Q: The target is a barstar family protein from Pseudomonadota.

Target sequence: MSSGSAVTVTVDAEDITDADSFHSVFASAFGFPDFYGRNMNAWIDCPTSLDDPDAGMSAVHVRRDESLILDVEHAHGLEQRCPRLFAAMVECAAFVNWRRIEVGLPPVPTLALDG

Starting minibinder: HERIYLDLADNFPLVFAFLRRQFEEAAEEFRDKRRRGRLSPRARRKFLRYFTNILSDARRLAEKAPTPEVEELIRQVEEKIEEIAR

This is the structural model for those sequences.
């Protein structure tokens, strides 16, 4: 199965121990700006503008014919250490996908969990 | 260890869980600011906009996946908006 282009953003969940480190890791991986609000509302707003080059919310851009894989390494450890934070991440990703599908955009992100 | 790809397209239970969490966290923050006397007119307007957005999303979710839980969330958000707008 060969997809078209795919953009992969990788985060190492071993660097995540609380909400603060969660936002730092994702801000670094996506290149969020200094004014990034460091809350889940800000997190979901940044991915929803990935295909808008004028938005300035992320260094990562995904064209309409591309997919985005958010690859979370060591995800099982995060789920065990921080089950509520892990659940929040999965919930936020599902919401972003829903928002995009509802307006006719491709589902982004695809969430890949690696141990 | 195997890599697992989660199917998040139109996962309505997870979307509901997201909206419930957003509502509960914002409602707690609103109650805290009100109790401390820190509910400025600007803050009040921001909360009103925020809850209105949650209501819009919850109503759209109810169109796709009507459940008693989604309907109860809608009622609770409506009550909060009325409380704030008073």

Every structure and outcome here is a computed prediction, not a laboratory measurement.

Does L8I reduce the binder's affinity for the target?

A: Yes, predicted affinity decreases, so the starting design stays. In a binder loop, L8 rests against target A93, A94, N97 and L111, whereas I8 makes no lasting contact. Isoleucine is just as large but branches closer to the backbone, a shape that probably fits this patch less well.

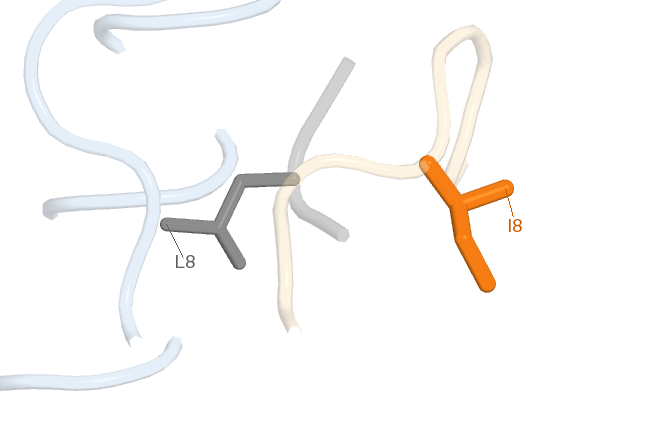
L8I, with the old binder overlaid on the new pose, the old side chain gray and the new one orange; target residues, blue in close-ups, are too distant to appear. These views use one predicted model apiece and draw its polar contacts as dashes; the text goes by what most predictions agree on, which may be fewer bonds.

Q: Can you tell me whether D10L/V15F improves or worsens binding?

A: It greatly worsens predicted binding and is dropped. Binder loop residue D10 touches target I101, near the like-charged E102, while V15 in binder helix 1 meets target F95 and W98. The mutant cannot be placed reliably on the target. Phenylalanine may crowd those rings, but neither mutation can be singled out.

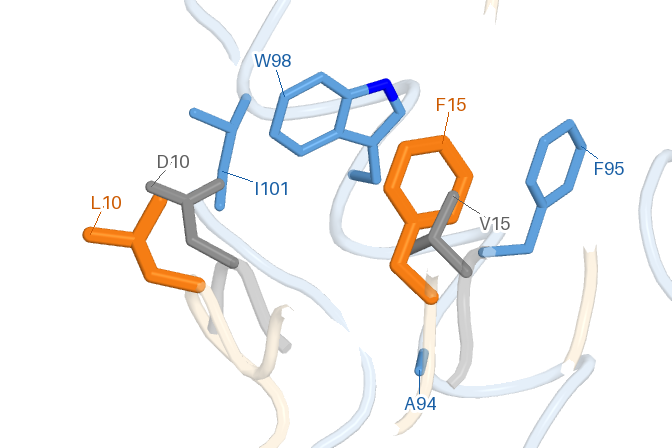
D10L/V15F, with target A94, F95, W98 and I101.

Q: Weaker or stronger: the binder with D10N/L14I?

A: Neither, by prediction, so the pair is not kept. Binder N10 still touches target I101, without the negative charge near E102. In helix 1, I14 retains leucine's contacts with target V90 and A94 and adds E91. Other contacts come and go, with no evident net benefit.

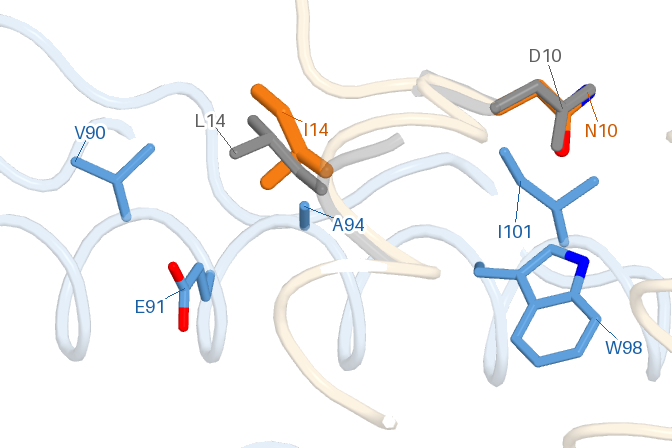
D10N/L14I, with target V90, E91, A94, W98 and I101.

Q: Is the A26S mutant a weaker or stronger partner for the target?

A: Apparently neither, as modelled, and it is left out. Neither alanine nor serine at this helix 1 position touches the target consistently, which probably explains why the added hydroxyl matters little.

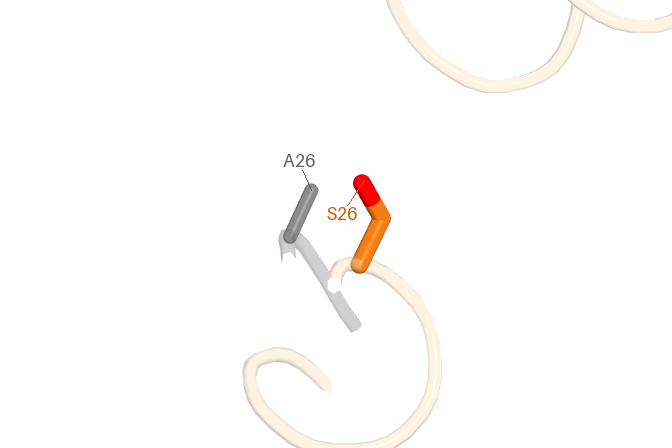
A26S, with no target residue near enough to show.

Q: Does F18A reduce affinity?

A: No, predicted affinity holds steady, and the starting design remains. F18 in binder helix 1 lies against target I44, E91, C92 and F95, and alanine keeps all but I44. Binder L19 now reaches target F95, and binder R21 reaches target M40, so neighbours may compensate for the missing ring.

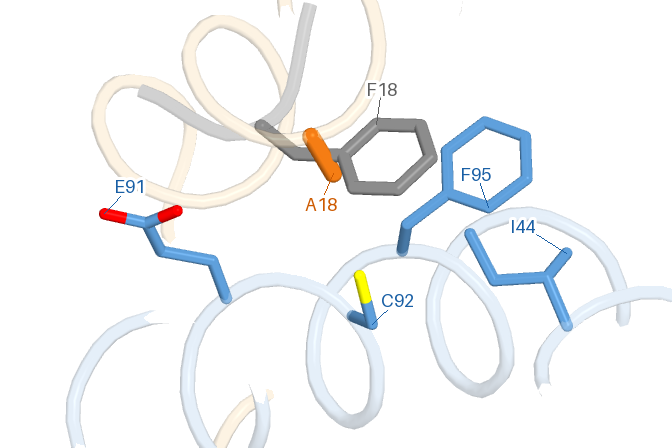
F18A, with target I44, E91, C92 and F95.

Q: Does L14I alone improve or worsen binding?

A: It worsens predicted binding sharply and is discarded. Binder L14 sits against target V90 and A94, but the mutant has no dependable bound arrangement. Isoleucine generally suits helices less than leucine, yet it is tolerated alongside D10N. The effect seems to depend on context, in a way the contacts do not explain.

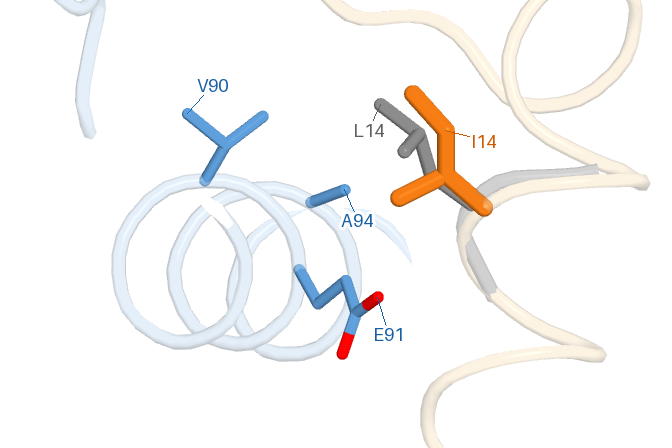
L14I, with target V90, E91 and A94.

Q: Weaker or stronger with Y50E/D57N?

A: Stronger in the prediction, making this the best design so far. Both positions lie in binder helix 2. Residue 50 only grazes target N41 before and after, while N57 keeps aspartate's contact with target F95 and adds W98. A neutral amide may sit more comfortably than a carboxylate beside these aromatic rings, though the credit belongs to the pair.

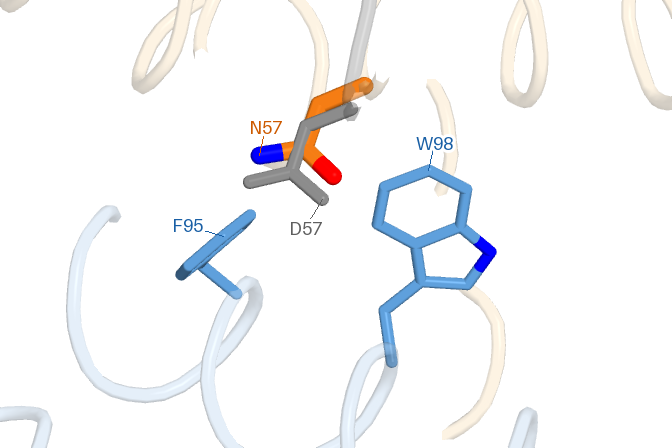
D57N, with target F95 and W98.

Q: Does adding Q22L make a weaker or stronger partner?

A: A far weaker one, as computed, so glutamine stays. In the best design so far, Q22 on helix 1 just brushes target N41. Leucine settles against target M40 and N41, but binder L8, D10 and N57 lose touch with target N97, I101 and W98, respectively. A side chain unable to hydrogen bond may suit this partly polar site poorly and shift the binder.

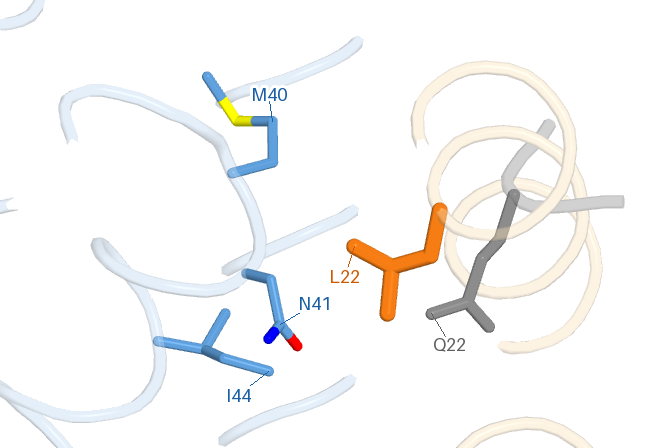
Q22L, with target M40, N41 and I44.

Q: Does A9G/A17G reduce affinity?

A: Yes, affinity is predicted to fall, and both alanines stay. Binder loop residue A9 touches target P107, and A17 in helix 1 touches target E91. The glycines only skim the target, and binder L8 loses target A93, N97 and L111. Lost methyl groups and a looser backbone could both contribute, at either position.

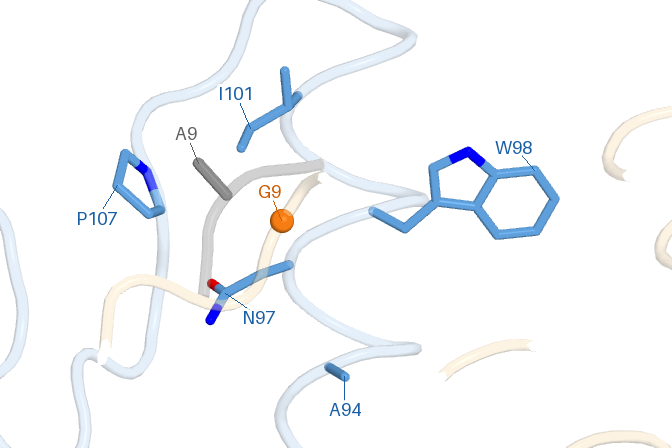
A9G, with target A94, N97, W98, I101 and P107.

Q: Can you tell me whether Y5L improves or worsens binding?

A: It worsens modelled binding and is set aside. Either side chain on binder strand 1 contacts target A112, but the mutant loses the salt bridge from binder R3 to target D71. The cost in this design may therefore be indirect.

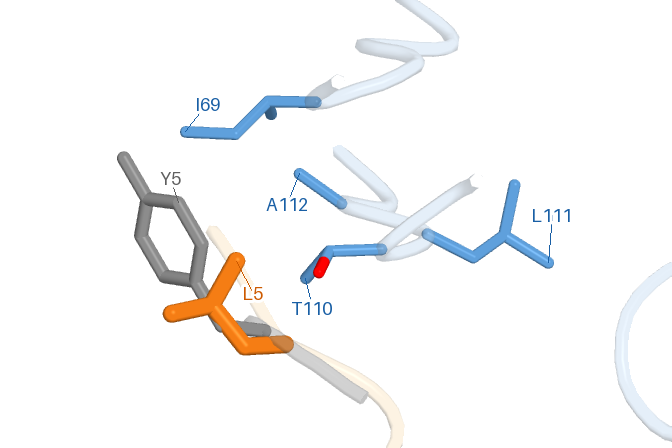
Y5L, with target I69, T110, L111 and A112.

Q: Weaker or stronger: the binder with E2K?

A: Neither is predicted, so E2 remains. Near the binder's N terminus, both residues make only glancing contact with target L113, D114 and G115. The position is probably too loosely engaged for a charge reversal to count.

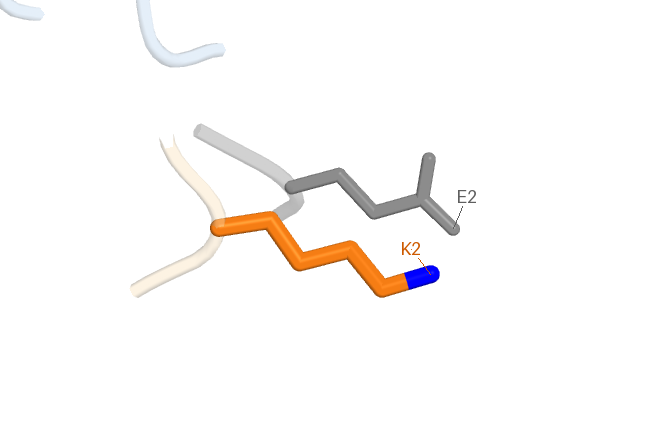
E2K, with no target residue near enough to show.

Q: Is the H1S mutant a weaker or stronger partner?

A: Stronger, the prediction suggests, and it becomes the best design so far. The binder's terminal H1 leans on target G115, while serine has no stable contact. However, binder R3 gains hydrogen bonds to the backbone of target V72 and A112, and contact with target L113. A smaller first residue may let the neighbouring strand seat more closely.

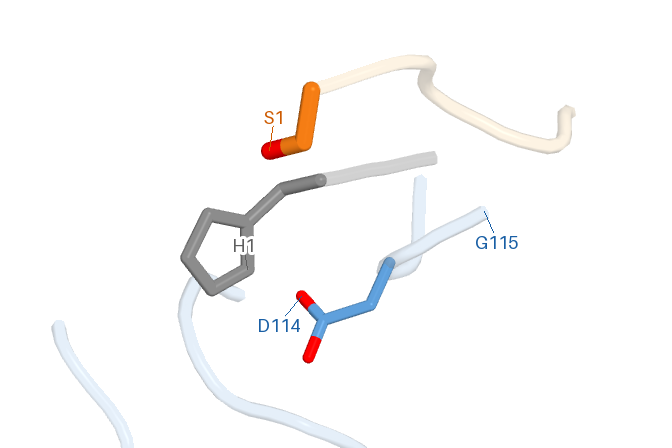
H1S, with target D114 and G115.

Q: Does F18G reduce affinity?

A: No, predicted affinity increases, and F18G joins the best design so far. Glycine gives up the ring's contact with target I44 and scarcely reaches E91, C92 and F95. Binder L6 and L8 also lose some nonpolar contacts, but binder D7 gains a backbone hydrogen bond to target N97 and rests against N97 and P107. Glycine usually destabilizes helices, so the benefit may come from the binder resettling once the ring is gone.

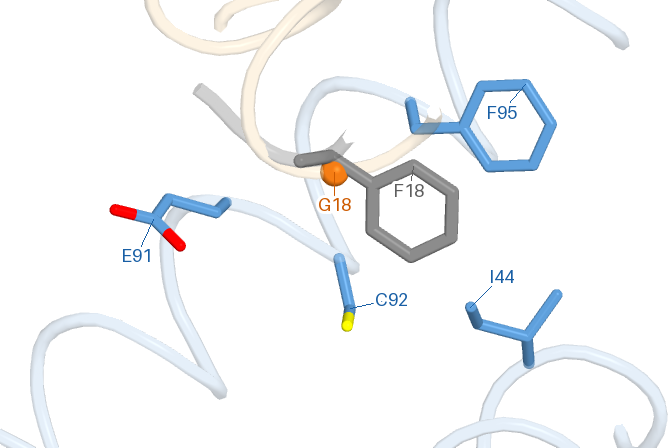
F18G, with target I44, E91, C92 and F95.

Q: Does L19I improve or worsen binding?

A: Neither; it looks neutral in the prediction and is not adopted. Both side chains on binder helix 1 meet target F95, suggesting that either nonpolar shape serves. Elsewhere, binder L8 replaces L14 against target V90.

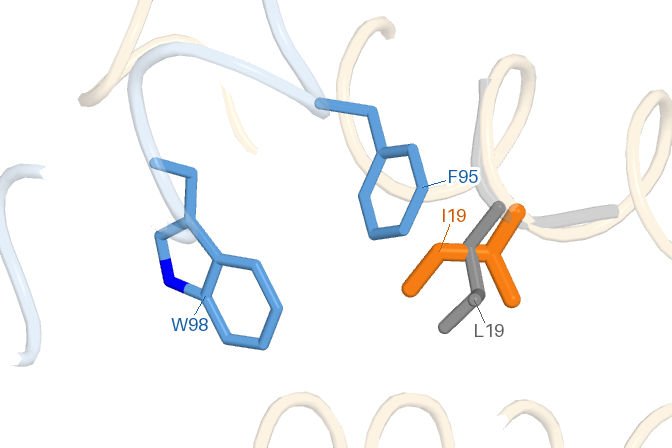
L19I, with target F95 and W98.

Q: Weaker or stronger with I4V?

A: Neither, as modelled, so I4 stays. Both residues on binder strand 1 touch target G115 and form a main-chain hydrogen bond with target L113. That pairing uses backbone atoms on both sides, which probably explains why a shorter side chain is tolerated.

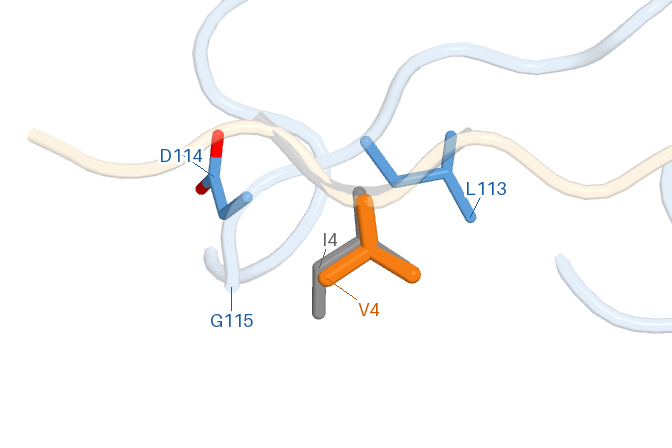
I4V, with target L113, D114 and G115.

Q: Is the R21Y/R60Q mutant a weaker or stronger partner?

A: Neither, going by the prediction, and both arginines remain. On binder helix 1, Y21 keeps contact with target M40, A88 and C92 but loses the salt bridge to E91. On helix 2, Q60 keeps target W98 but loses E102, salt bridge included. Covering the nonpolar surface may matter more here than pairing charges, although the mutations could offset each other.

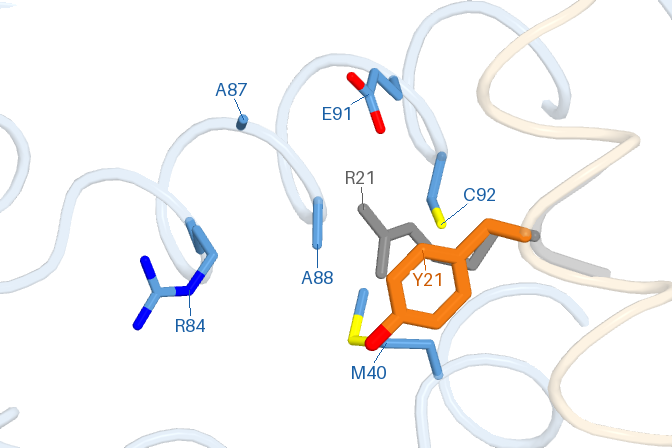
R21Y, with target M40, R84, A87, A88, E91 and C92.

Q: Does L14F/G18A reduce affinity?

A: No, computed affinity seems steady, and the pair is not carried forward. In binder helix 1, F14 adds target E91 to leucine's contact with V90, and A18 meets target E91, C92 and F95 more fully than glycine. Among other shifts, binder A9 and N57 lose target W98, so gains and losses may cancel.

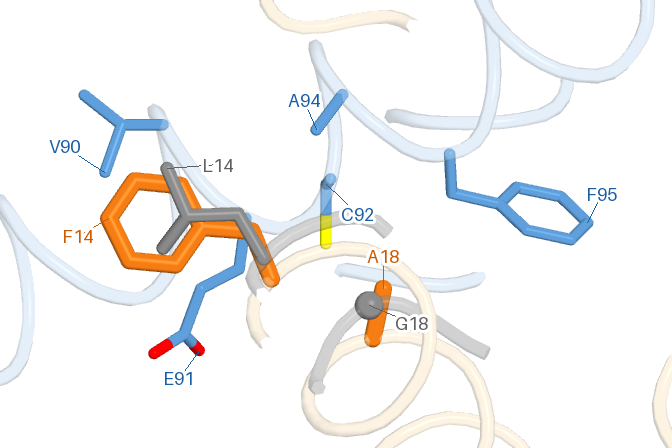
L14F/G18A, with target V90, E91, C92, A94 and F95.

Q: With H1S and F18G in place, does Y5L improve or worsen binding?

A: Neither; this time the prediction is neutral, and tyrosine stays. Binder Y5 now spans target I69, T110 and A112, while leucine reaches only A112. The salt bridge from binder R3 to target D71 survives here, which may be why the earlier penalty does not recur.

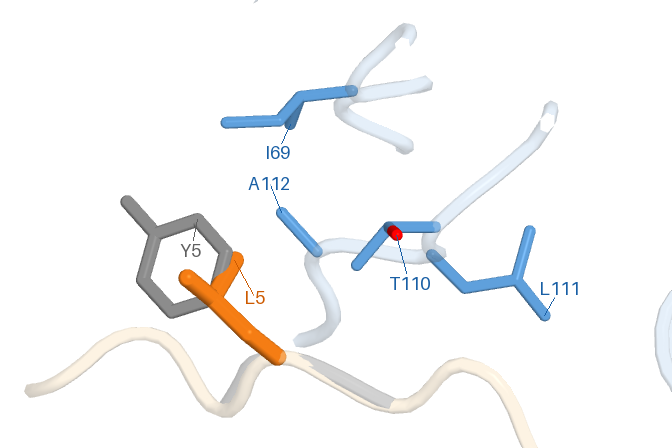
Y5L, with target I69, T110, L111 and A112.

Q: Weaker or stronger: the binder with G18Y/Q22L?

A: Much weaker, by prediction, so it is rejected. In helix 1, Y18 restores ring contacts with target I44, E91, C92 and F95. Binder Q22 touches target N41 and F95, with a backbone hydrogen bond to N41, whereas leucine merely grazes N41. Binder E2 and R3 also lose hydrogen bonds to the target's backbone. Q22L is a plausible culprit given its earlier result alone, but tyrosine's bulk may contribute.

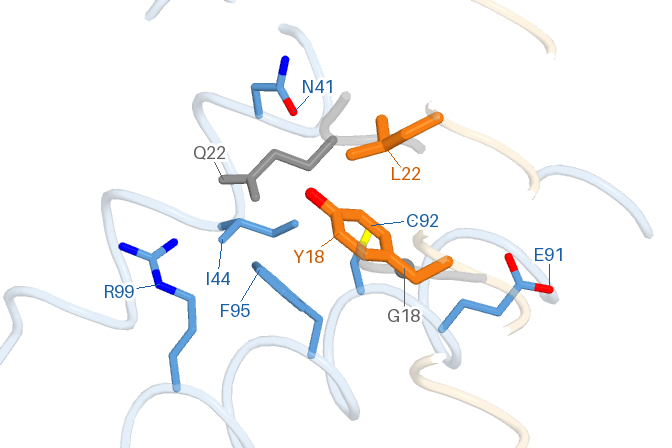
G18Y/Q22L, with target N41, I44, E91, C92, F95 and R99.

Q: Which design is best overall?

A: The one carrying H1S/F18G/Y50E/D57N. It is predicted to bind far better than the starting design, with a confidently modelled interface.

Final sequence: SERIYLDLADNFPLVFAGLRRQFEEAAEEFRDKRRRGRLSPRARRKFLREFTNILSNARRLAEKAPTPEVEELIRQVEEKIEEIAR

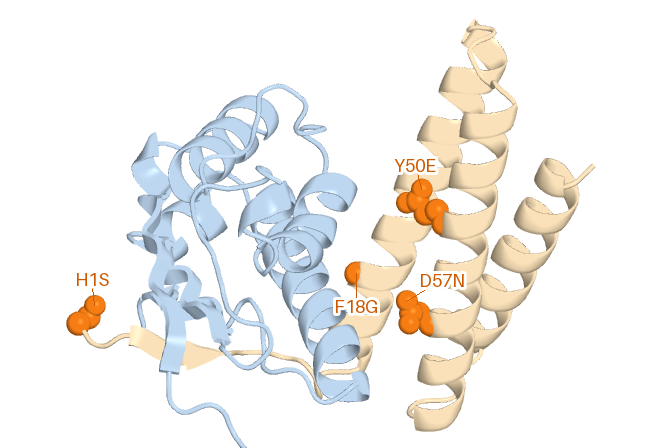
The final complex, with the target pale blue, the binder pale orange and the side chains that differ from the start as orange spheres.

Q: What does this target want from a binder?

A: The predictions favor a strand that pairs through the backbone, with binder I4 and L6 bonded to target L113 and L111. Position 4 accepts isoleucine or valine, and tyrosine is the safer choice at 5. Binder R3 supplies a salt bridge to target D71 and hydrogen bonds to the target's backbone, and serine is preferred to histidine at 1.

They also favor covering target V90, A94, F95 and W98 with nonpolar side chains, supplied by binder L8, A9, F12, L14, V15, L19 and L61. The binder's neutral N57, introduced together with E50, borders the same aromatic patch. At 18, glycine fares better than phenylalanine despite touching less.

Around target N39 and N41, the modelled interface uses the polar binder residues Q22, E25 and E29. Binder R21 pairs with target E91, and binder R60 and K64 with target E102, though R21Y/R60Q suggests that the arginines' charges are dispensable.

The predictions argue against leucine at 22, isoleucine at 8, L14I on its own, and the pairs D10L/V15F and A9G/A17G. Extra contact at one position is a poor guide to predicted affinity, because it can come with losses elsewhere along the interface.